Q: My target is a mannosyl-glycoprotein endo-beta-N-acetylglucosamidase-like domain-containing protein from Gammaproteobacteria: MTISNPAARDLTANIAVLSDKSVALMHQRKMSDKDVETFQNILQKVQQASDPKTALRSLSADELDVVRQAHSLAEPINISVLSDEGAANLLTAPGHTRDLNNDGLTTIGEGNMFTFPPDNAPASFKAAWEEASDGLSIMDIPTHMIFAVGLANIGREPGDPNWVNPYASADYDYGAAVSEIIESVEYQYNHSMISFEQYQKNMSFYNKLTDAMA

My starting nanobody is: QVQLVESGGGMVQPGGSLRLSCAASGFIFSLFIMHWVRRAPGKGPEWVSTISEEGDETYYADSVKGRFTISRDNAKNTLYLQMNSLKPEDTALYYCAKLEIDPYTGIIGVAYWGQGTQVTVSS

The two are predicted to dock like this:
């Protein structure tokens, strides 16, 4: 197998090998080991393709169903209506999908997902987030939910023409956002809205995040 | 198309009860951890409760523990929040949220939240 074709290489730069992360996500999505292997074979088969929609059209119905399952989509894949990003992300390993047009949404097939931190966040913030998030469990979800619930978009559906994700802006001030959250956590504790244990947990995360951002 | 539609809010006296529903469509509901989040006037968002994919693990914020019960019906693609012993400080716009958590980095994929349902607790 050769990677001498530069156009095909752009498709494979992010999807060449299933990582342990991707396999874990696919098993979490109830895929069998056989289906995981099928998806890996699909990715290898299409790495020479010149564009994602052409690659998707080359797949059998059974292969498209495996792609659908890999990305947890409820509906059969309708290639003709896909955006360029939506098509490319279908052929990207789970856990490695990208916001290719920097609109603040990660489009996979016809599905839109808000991810946090977003792809266009400063590298320093992404690194700080990963450091502060080390060792998190499901019981740590409350500290994540504050950022994950995009305040500007509560009450709007993804795909609304007025959709605005403030995190998609290069000018979004993460430092100010973290400071506001710290103030909110302090307010909640001072008004007996959260326990001392929850206060300590929230403050530990956001102080660690602030320190990592410095 | 992913949709989450909350309902069941309303006005209630302190000590009263309400049951919120969240109807889900467009995604494979049973594969996702689901959440309730609320936003009181002038406050930031507050996590309320979380339920596992199969409904066998539930988690609650300290402020609602013992009073609220989260549940789900995967056959009906519906998430619920039973709220008992309501207090004025429970007054908020309540949202359900779908998310996926990367087990290695803690990166959150939140595909959608609904428009919310208002709960008002006043005497």
């Amino acid at each position: 197998m050769t990677i001498s074709n530069p156009a095909a290489r752009d498709l494979t730069a992010n999807i060449a090998v299933l990582s342990d992360k991707s396999v874990a996500l696919m098993h979490q999505r109830k895929m069998s080991d056989k289906d995981v292997e099928t998806f890996q074979n699909i990715l290898q088969k299409v790495q020479q393709a010149s564009d994602p929609k052409t690659a998707l059209r080359s797949l059998s119905a059974d292969e498209l169903d495996v792609v659908r399952q890999a990305h947890s989509l409820a509906e059969p894949i309708n290639i003709s209506v896909l955006s360029d990003e939506g098509a490319a992300n279908l052929l990207t390993a789970p856990g490695h999908t990208r916001d290719l047009n920097n609109d603040g949404l990660t489009t996979i097939g016809e599905g839109n997902m808000f991810t946090f931190p977003p792809d266009n966040a400063p590298a320093s913030f992404k690194a700080a987030w990963e450091e502060a998030s080390d060792g998190l469990s499901i019981m740590d979800i409350p500290t994540h939910m504050i950022f994950a619930v995009g305040l500007a978009n509560i009450g709007r559906e993804p795909g609304d023409p007025n959709w605005v994700n403030p995190y998609a802006s290069a000018d979004y001030d993460y430092g100010a956002a973290v400071s506001e959250i710290i103030e909110s956590v302090e307010y909640q504790y001072n008004h007996s809205m959260i326990s001392f244990e929850q206060y300590q947990k929230n403050m530990s995360f956001y102080n660690k995040l602030t320190d990592a951002m410095a | 198309q992913v949709q989450l539609v909350e309902s069941g809010g309303g006005m209630v006296q302190p000590g009263g009860s309400l049951r919120l529903s969240c109807a889900a469509s467009g995604f494979i509901f049973s594969l996702f951890i689901m959440h309730w989040v609320r936003r009181a006037p002038g406050k930031g968002p507050e996590w309320v409760s979380t339920i596992s994919e199969e409904g066998d693990e539930t988690y609650y914020a300290d402020s609602v523990k013992g009073r609220f019960t989260i549940s789900r019906d995967n056959a009906k693609n519906t998430l619920y929040l039973q709220m008992n012993s309501l207090k004025p400080e429970d007054t908020a716009l309540y949202y359900c949220a779908k998310l996926e958590i990367d087990p290695y980095t803690g990166i959150i994929g939140v595909a959608y939240w609904g428009q919310g349902t208002q709960v008002t607790v006043s005497s």

How does it sit?

A: All three CDR loops make contact, and framework residues cover a hydrophobic stretch around target Leu151. Numbering is sequential along each chain. Every structure and change in binding here is computed, not measured.

Q: Binder Phe32 in CDR1 touches target Ser72, and Tyr112 in CDR3 touches target Glu157. Would ordering histidine and arginine in their respective places give me a better binder?

A: No, a predicted equivalent. His32 hydrogen-bonds to target Ser72 and Arg112 forms a salt bridge with target Glu157, without evident net benefit. Neither edit is kept.

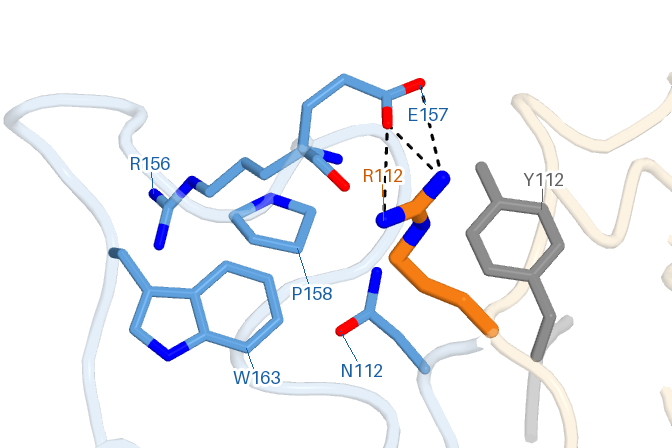
Arginine (new, orange) in place of Tyr112 (old, gray), near target Glu157 and Pro158 (blue). Only one of the repeated predictions is pictured each time, with dashes for its possible hydrogen bonds; the description keeps to bonds found in a majority of the models.

Q: Could arginine in place of Phe32, against target Ser72, weaken the interaction?

A: Yes, the prediction is probably weaker. Arginine hydrogen-bonds to that serine, but the pose shifts and binder Asp102 loses its salt bridge to target Lys21, which may outweigh the gain.

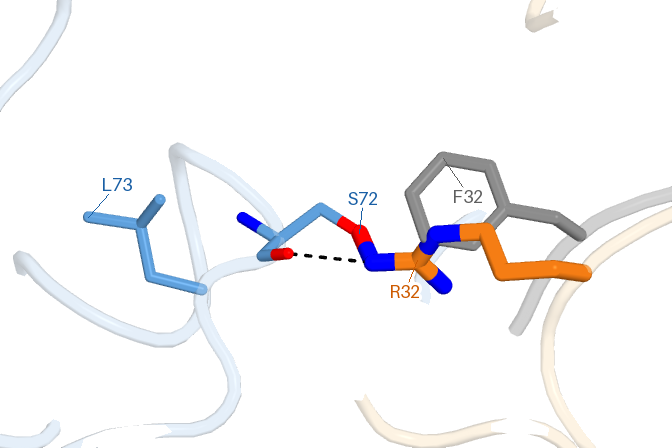
Arginine in place of Phe32, near target Ser72 and Leu73.

Q: Binder Phe27 grazes target Ala74, while Tyr104 in CDR3 rests on target Asp20 and Lys21. Does a candidate with valine and phenylalanine, respectively, lose affinity?

A: No, predicted affinity is preserved. Val27 stays peripheral and Phe104 keeps both contacts, adding target Ala24, so the hydroxyl seems dispensable. The parent sequence stands.

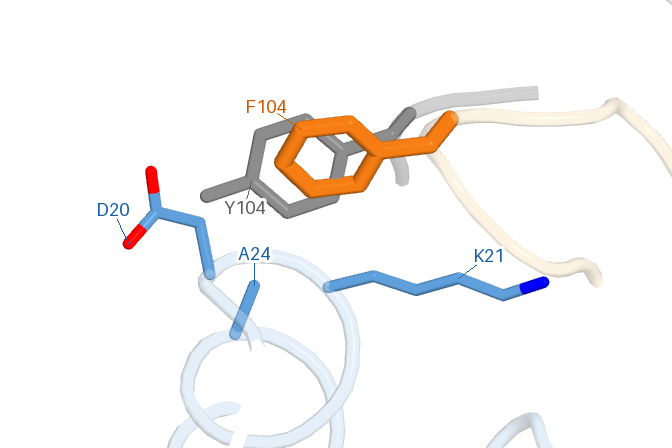
Phenylalanine in place of Tyr104, near target Asp20, Lys21 and Ala24.

Q: Imagine only glutamine in place of Tyr104, removing that ring. How would affinity compare?

A: Comparable, as modelled, and the edit is not kept. Glutamine merely brushes target Lys21 and Glu130, suggesting the ring's packing contributes little.

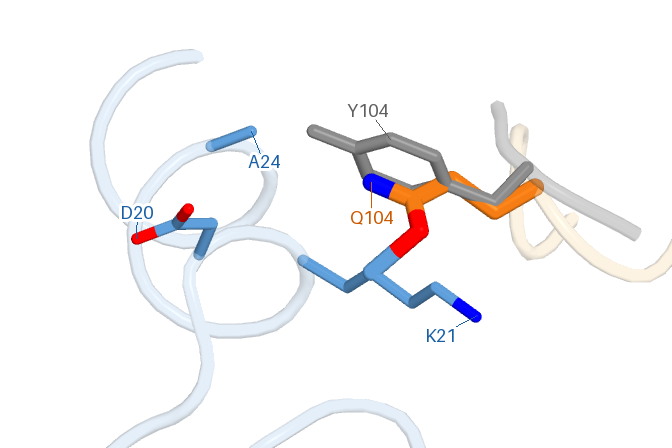
Glutamine in place of Tyr104, near target Asp20 and Lys21.

Q: In CDR3, Gly106 skims target Trp129 and His144, and Ile107 skims target Phe116 and Pro117. Do arginine in place of Gly106 and serine in place of Ile107 leave binding unchanged?

A: No, predicted binding goes up, and both enter the parent sequence. Arg106 lies against target Ser133 and makes hydrogen bonds involving target Trp129 and the Leu136 backbone. Ser107 makes little contact, so arginine is the likelier contributor, though neither edit is isolated.

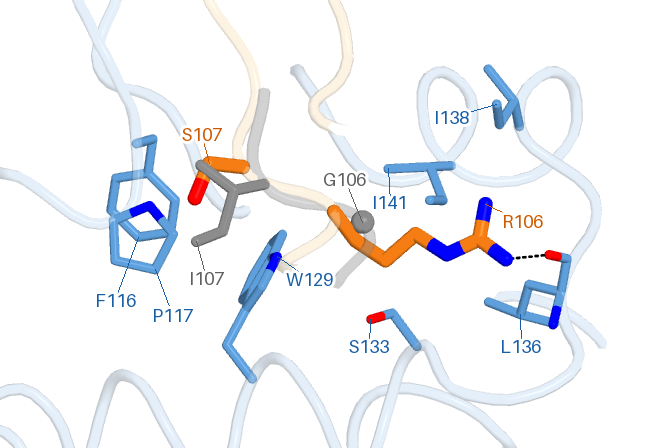
Arginine and serine in place of Gly106 and Ile107, near target Trp129, Ser133 and Leu136.

Q: Would leucine in place of that Arg106, plus methionine in place of Gly109, which grazes the target strand around Phe114, give me a better binder?

A: No, a worse one is predicted. Met109 meets target Met113, but Leu106 cannot hydrogen-bond to the target Leu136 backbone. That loss or the added bulk at 109 could be responsible.

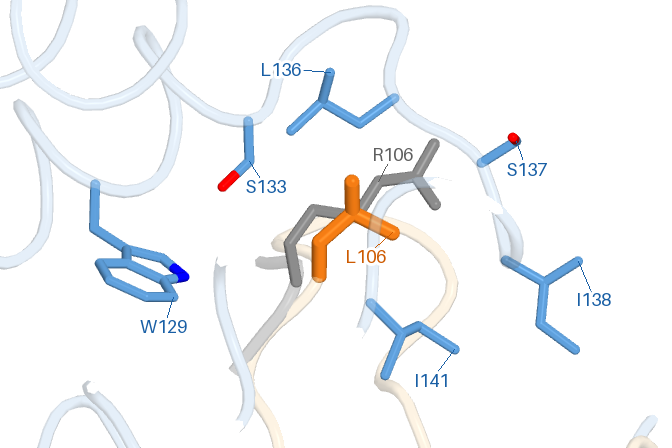
Leucine in place of Arg106, near target Ser133 and Leu136.

Q: Thr50 in CDR2 touches target Met139; Glu100 in CDR3 touches target Leu25 and pairs with target Arg29. Could arginine and aspartate, respectively, weaken the interaction?

A: Yes, weakening is expected. Arg50 hydrogen-bonds to the target Met139 backbone and Asp100 keeps the salt bridge, so local contacts don't explain it.

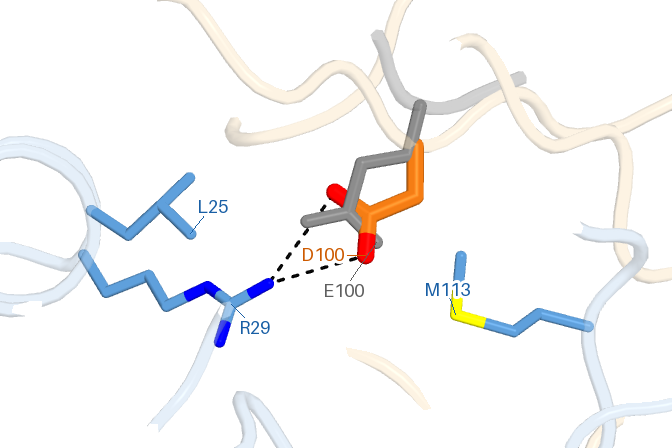
Aspartate in place of Glu100, near target Leu25, Arg29 and Met113.

Q: Binder Thr105 rests against target Lys21. Does the candidate with valine in its place lose affinity?

A: Yes, computed affinity is lost. Valine contacts target Glu130 instead, and binder Arg106 loses its hydrogen bond to target Trp129. Threonine's hydroxyl may help position the loop.

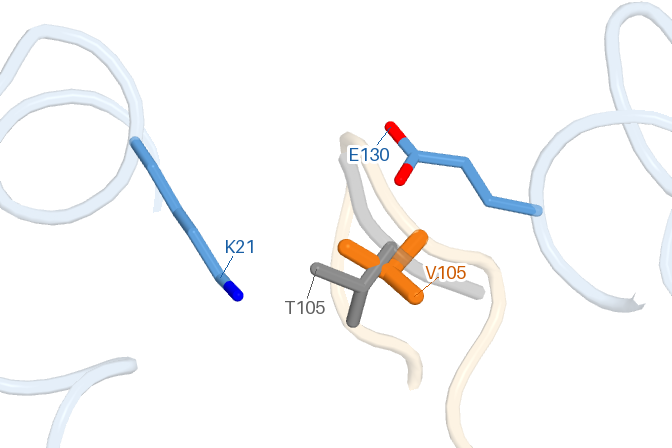
Valine in place of Thr105, near target Lys21 and Glu130.

Q: Imagine tyrosine in place of CDR2's Glu53, which has no steady contact, and isoleucine in place of Glu100, the partner of target Arg29. How would affinity compare?

A: Far lower, by prediction. Tyr53 hardly reaches the target, while Ile100 meets target Met113 but cannot form the salt bridge, a plausible cause that this pair doesn't isolate.

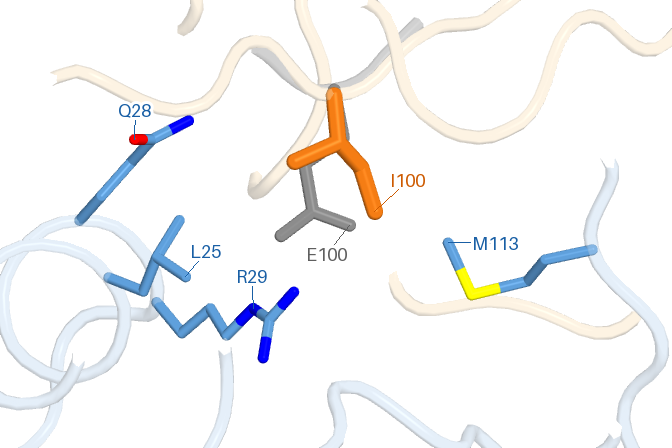
Isoleucine in place of Glu100, near target Arg29 and Met113.

Q: Binder Ile108 pairs backbones with target Phe116 and contacts target Ile141. Does histidine in its place leave binding unchanged?

A: No, modelled binding goes down. The backbone bond survives but the packing goes, suggesting a polar ring suits this hydrophobic patch poorly.

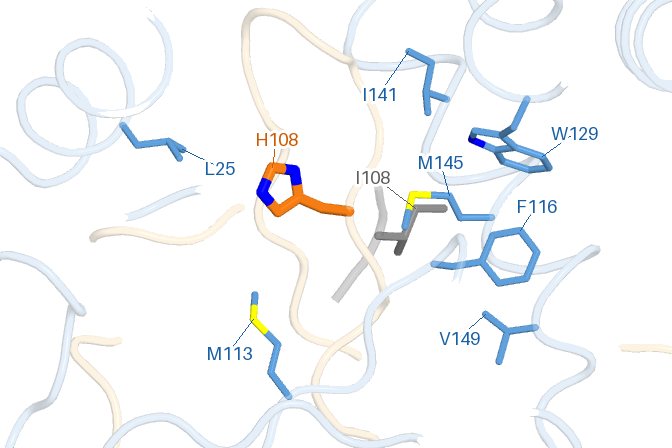
Histidine in place of Ile108, near target Phe116 and Ile141.

Q: Would aspartate in place of Tyr104, now against target Asp20, Lys21 and Ala24, give me a better binder?

A: Yes, a better one is predicted, and it becomes the parent sequence. Asp104 hydrogen-bonds to target Ser19, Ser22 and His96. A short carboxylate apparently engages this polar cluster as tyrosine, phenylalanine and glutamine do not.

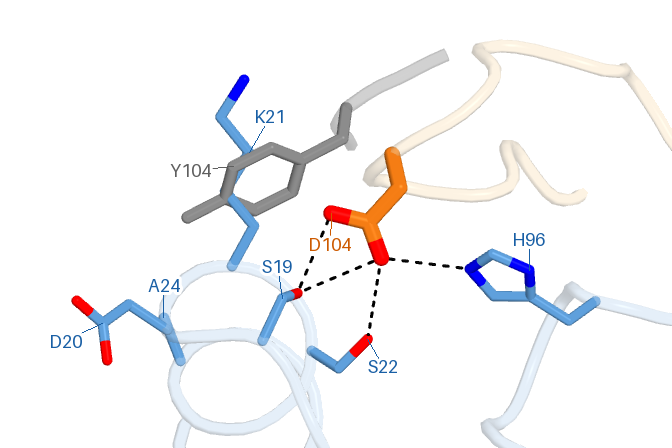
Aspartate in place of Tyr104, near target Ser19, Ser22 and His96.

Q: Binder Glu100 now bonds to target Arg29 and Gly95, and Ile108 nestles against target Ile138 and Ile146. Could tyrosine in place of both weaken the interaction?

A: Yes, it is expected to weaken greatly. Tyr100 trades its polar bonds for target Met113, Tyr108 reaches target Trp129 and His144, and the pose shifts. Lost charge and added bulk may both matter.

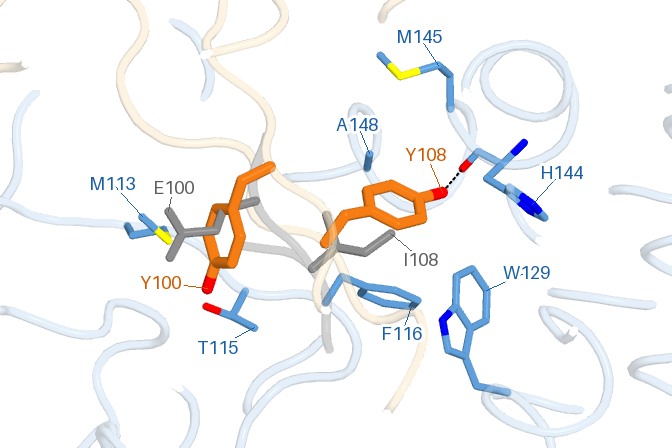
Tyrosines in place of Glu100 and Ile108, near target Met113, Trp129 and His144.

Q: Does the candidate with only aspartate in place of that same Ile108 lose affinity?

A: Yes, the predicted loss is large. The pose shifts, the backbone bond to target Phe116 disappears, and Asp108 only grazes target Lys21. Burying a charge among hydrophobic residues is probably too costly.

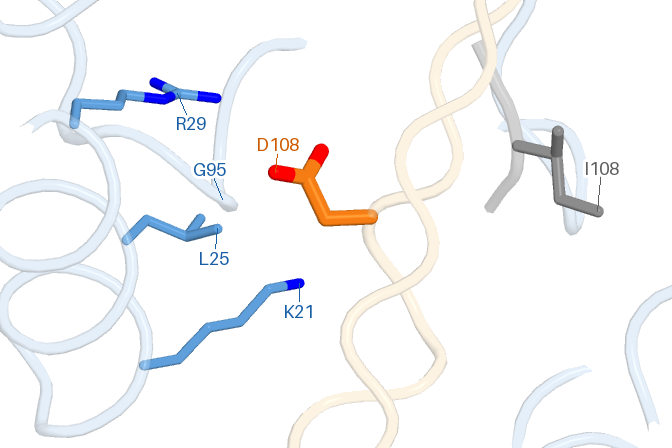
Aspartate in place of Ile108, near target Lys21 and Leu25, with the old binder laid onto the new pose.

Q: Binder Phe32 leans on target Arg29 and Ser72, and Pro103 on target Lys21 and Leu25. Imagine aspartate and methionine in their respective places. How would affinity compare?

A: Far lower, as computed. Asp32 scarcely touches target Ser72, and Met103 moves to target Ile138. Losing either the aromatic packing or proline's rigidity could explain it.

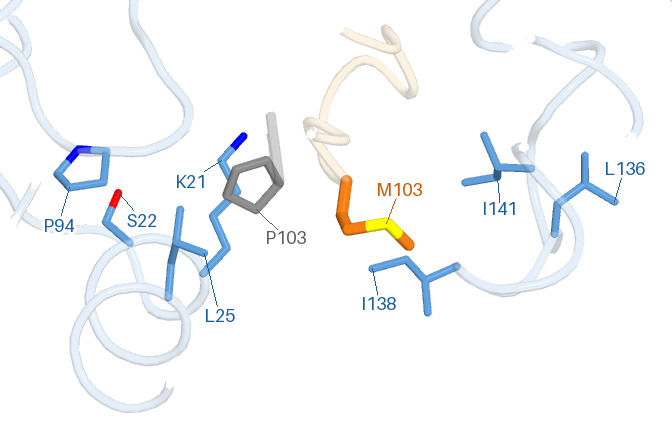
Methionine in place of Pro103, near target Lys21, Leu25 and Ile138.

Q: Binder Phe27 lies loosely by target Ala74, while Arg106 bonds to the target backbone at Ser133 and Leu136. Do glutamate and aspartate, respectively, leave binding unchanged?

A: No, predicted binding falls sharply. Glu27 remains marginal, while Asp106 loses those bonds and sits near target Glu130 and Asp134, where like charges presumably repel.

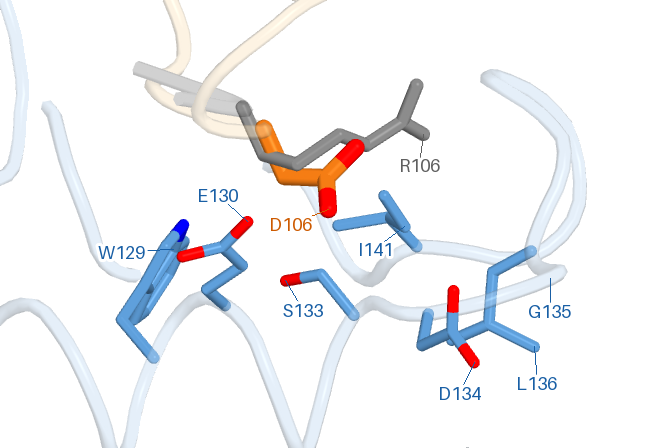
Aspartate in place of Arg106, near target Glu130 and Asp134.

Q: Val110 in CDR3 pairs backbones with target Phe114 and contacts both it and target Phe147. Would isoleucine in its place give me a better binder?

A: No, an equivalent one is predicted, so the parent sequence stands. The extra carbon reaches target Ile146, apparently to little effect.

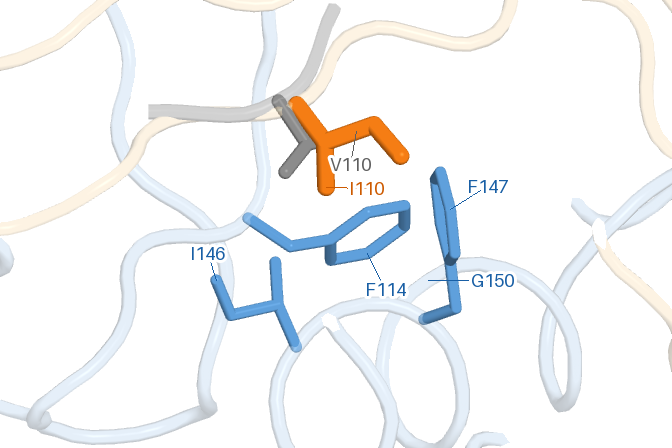
Isoleucine in place of Val110, near target Phe114, Ile146 and Phe147.

Q: Could leucine in place of that Val110, with asparagine in place of CDR1's Leu31, which touches target Arg29, weaken the interaction?

A: Unlikely; they are predicted to strengthen it, and both are kept. Asn31 adds hydrogen bonds with target Arg29 and Ser72, while Leu110 keeps the backbone pairing and contacts target Ile146 and Phe147. Isoleucine's neutral result hints that asparagine matters more, but neither edit is isolated.

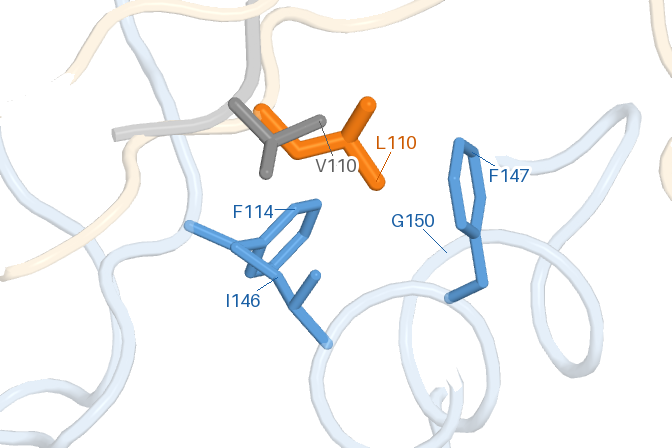
Leucine in place of Val110, near target Phe114, Ile146 and Phe147.

Q: Which candidate ranks best overall?

A: The one carrying Asn31, Asp104, Arg106, Ser107 and Leu110, predicted to bind far better than the start: QVQLVESGGGMVQPGGSLRLSCAASGFIFSNFIMHWVRRAPGKGPEWVSTISEEGDETYYADSVKGRFTISRDNAKNTLYLQMNSLKPEDTALYYCAKLEIDPDTRSIGLAYWGQGTQVTVSS

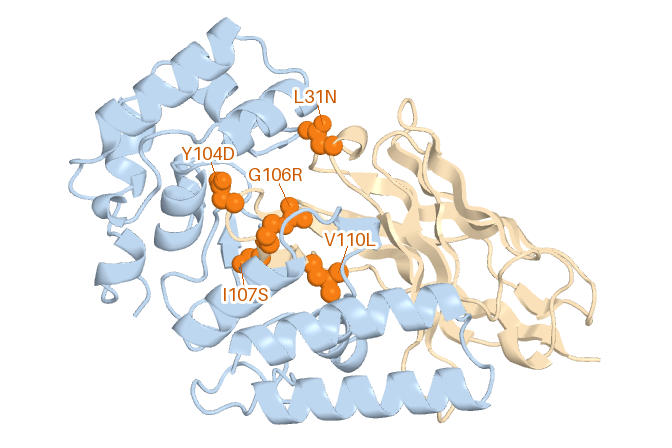
The final complex, target pale blue and binder pale orange, with side chains that differ from the start as orange spheres.

Q: What does this target want from a binder?

A: The predictions favor a CDR3 with aliphatic residues at 108 and 110, pairing with the target strand at Phe114 and Phe116 and packing around target Ile146. They favor aspartate at 104 for the polar cluster and threonine over valine at 105. From paired edits, and so less certainly, they favor binder Arg106 beside the acidic patch, Asn31 by target Ser72, and keeping binder Phe32, Glu100 and Pro103. They disfavor polar or charged residues at 108 and, more tentatively, acid at 106, charge at 32 and hydrophobic replacements at 100.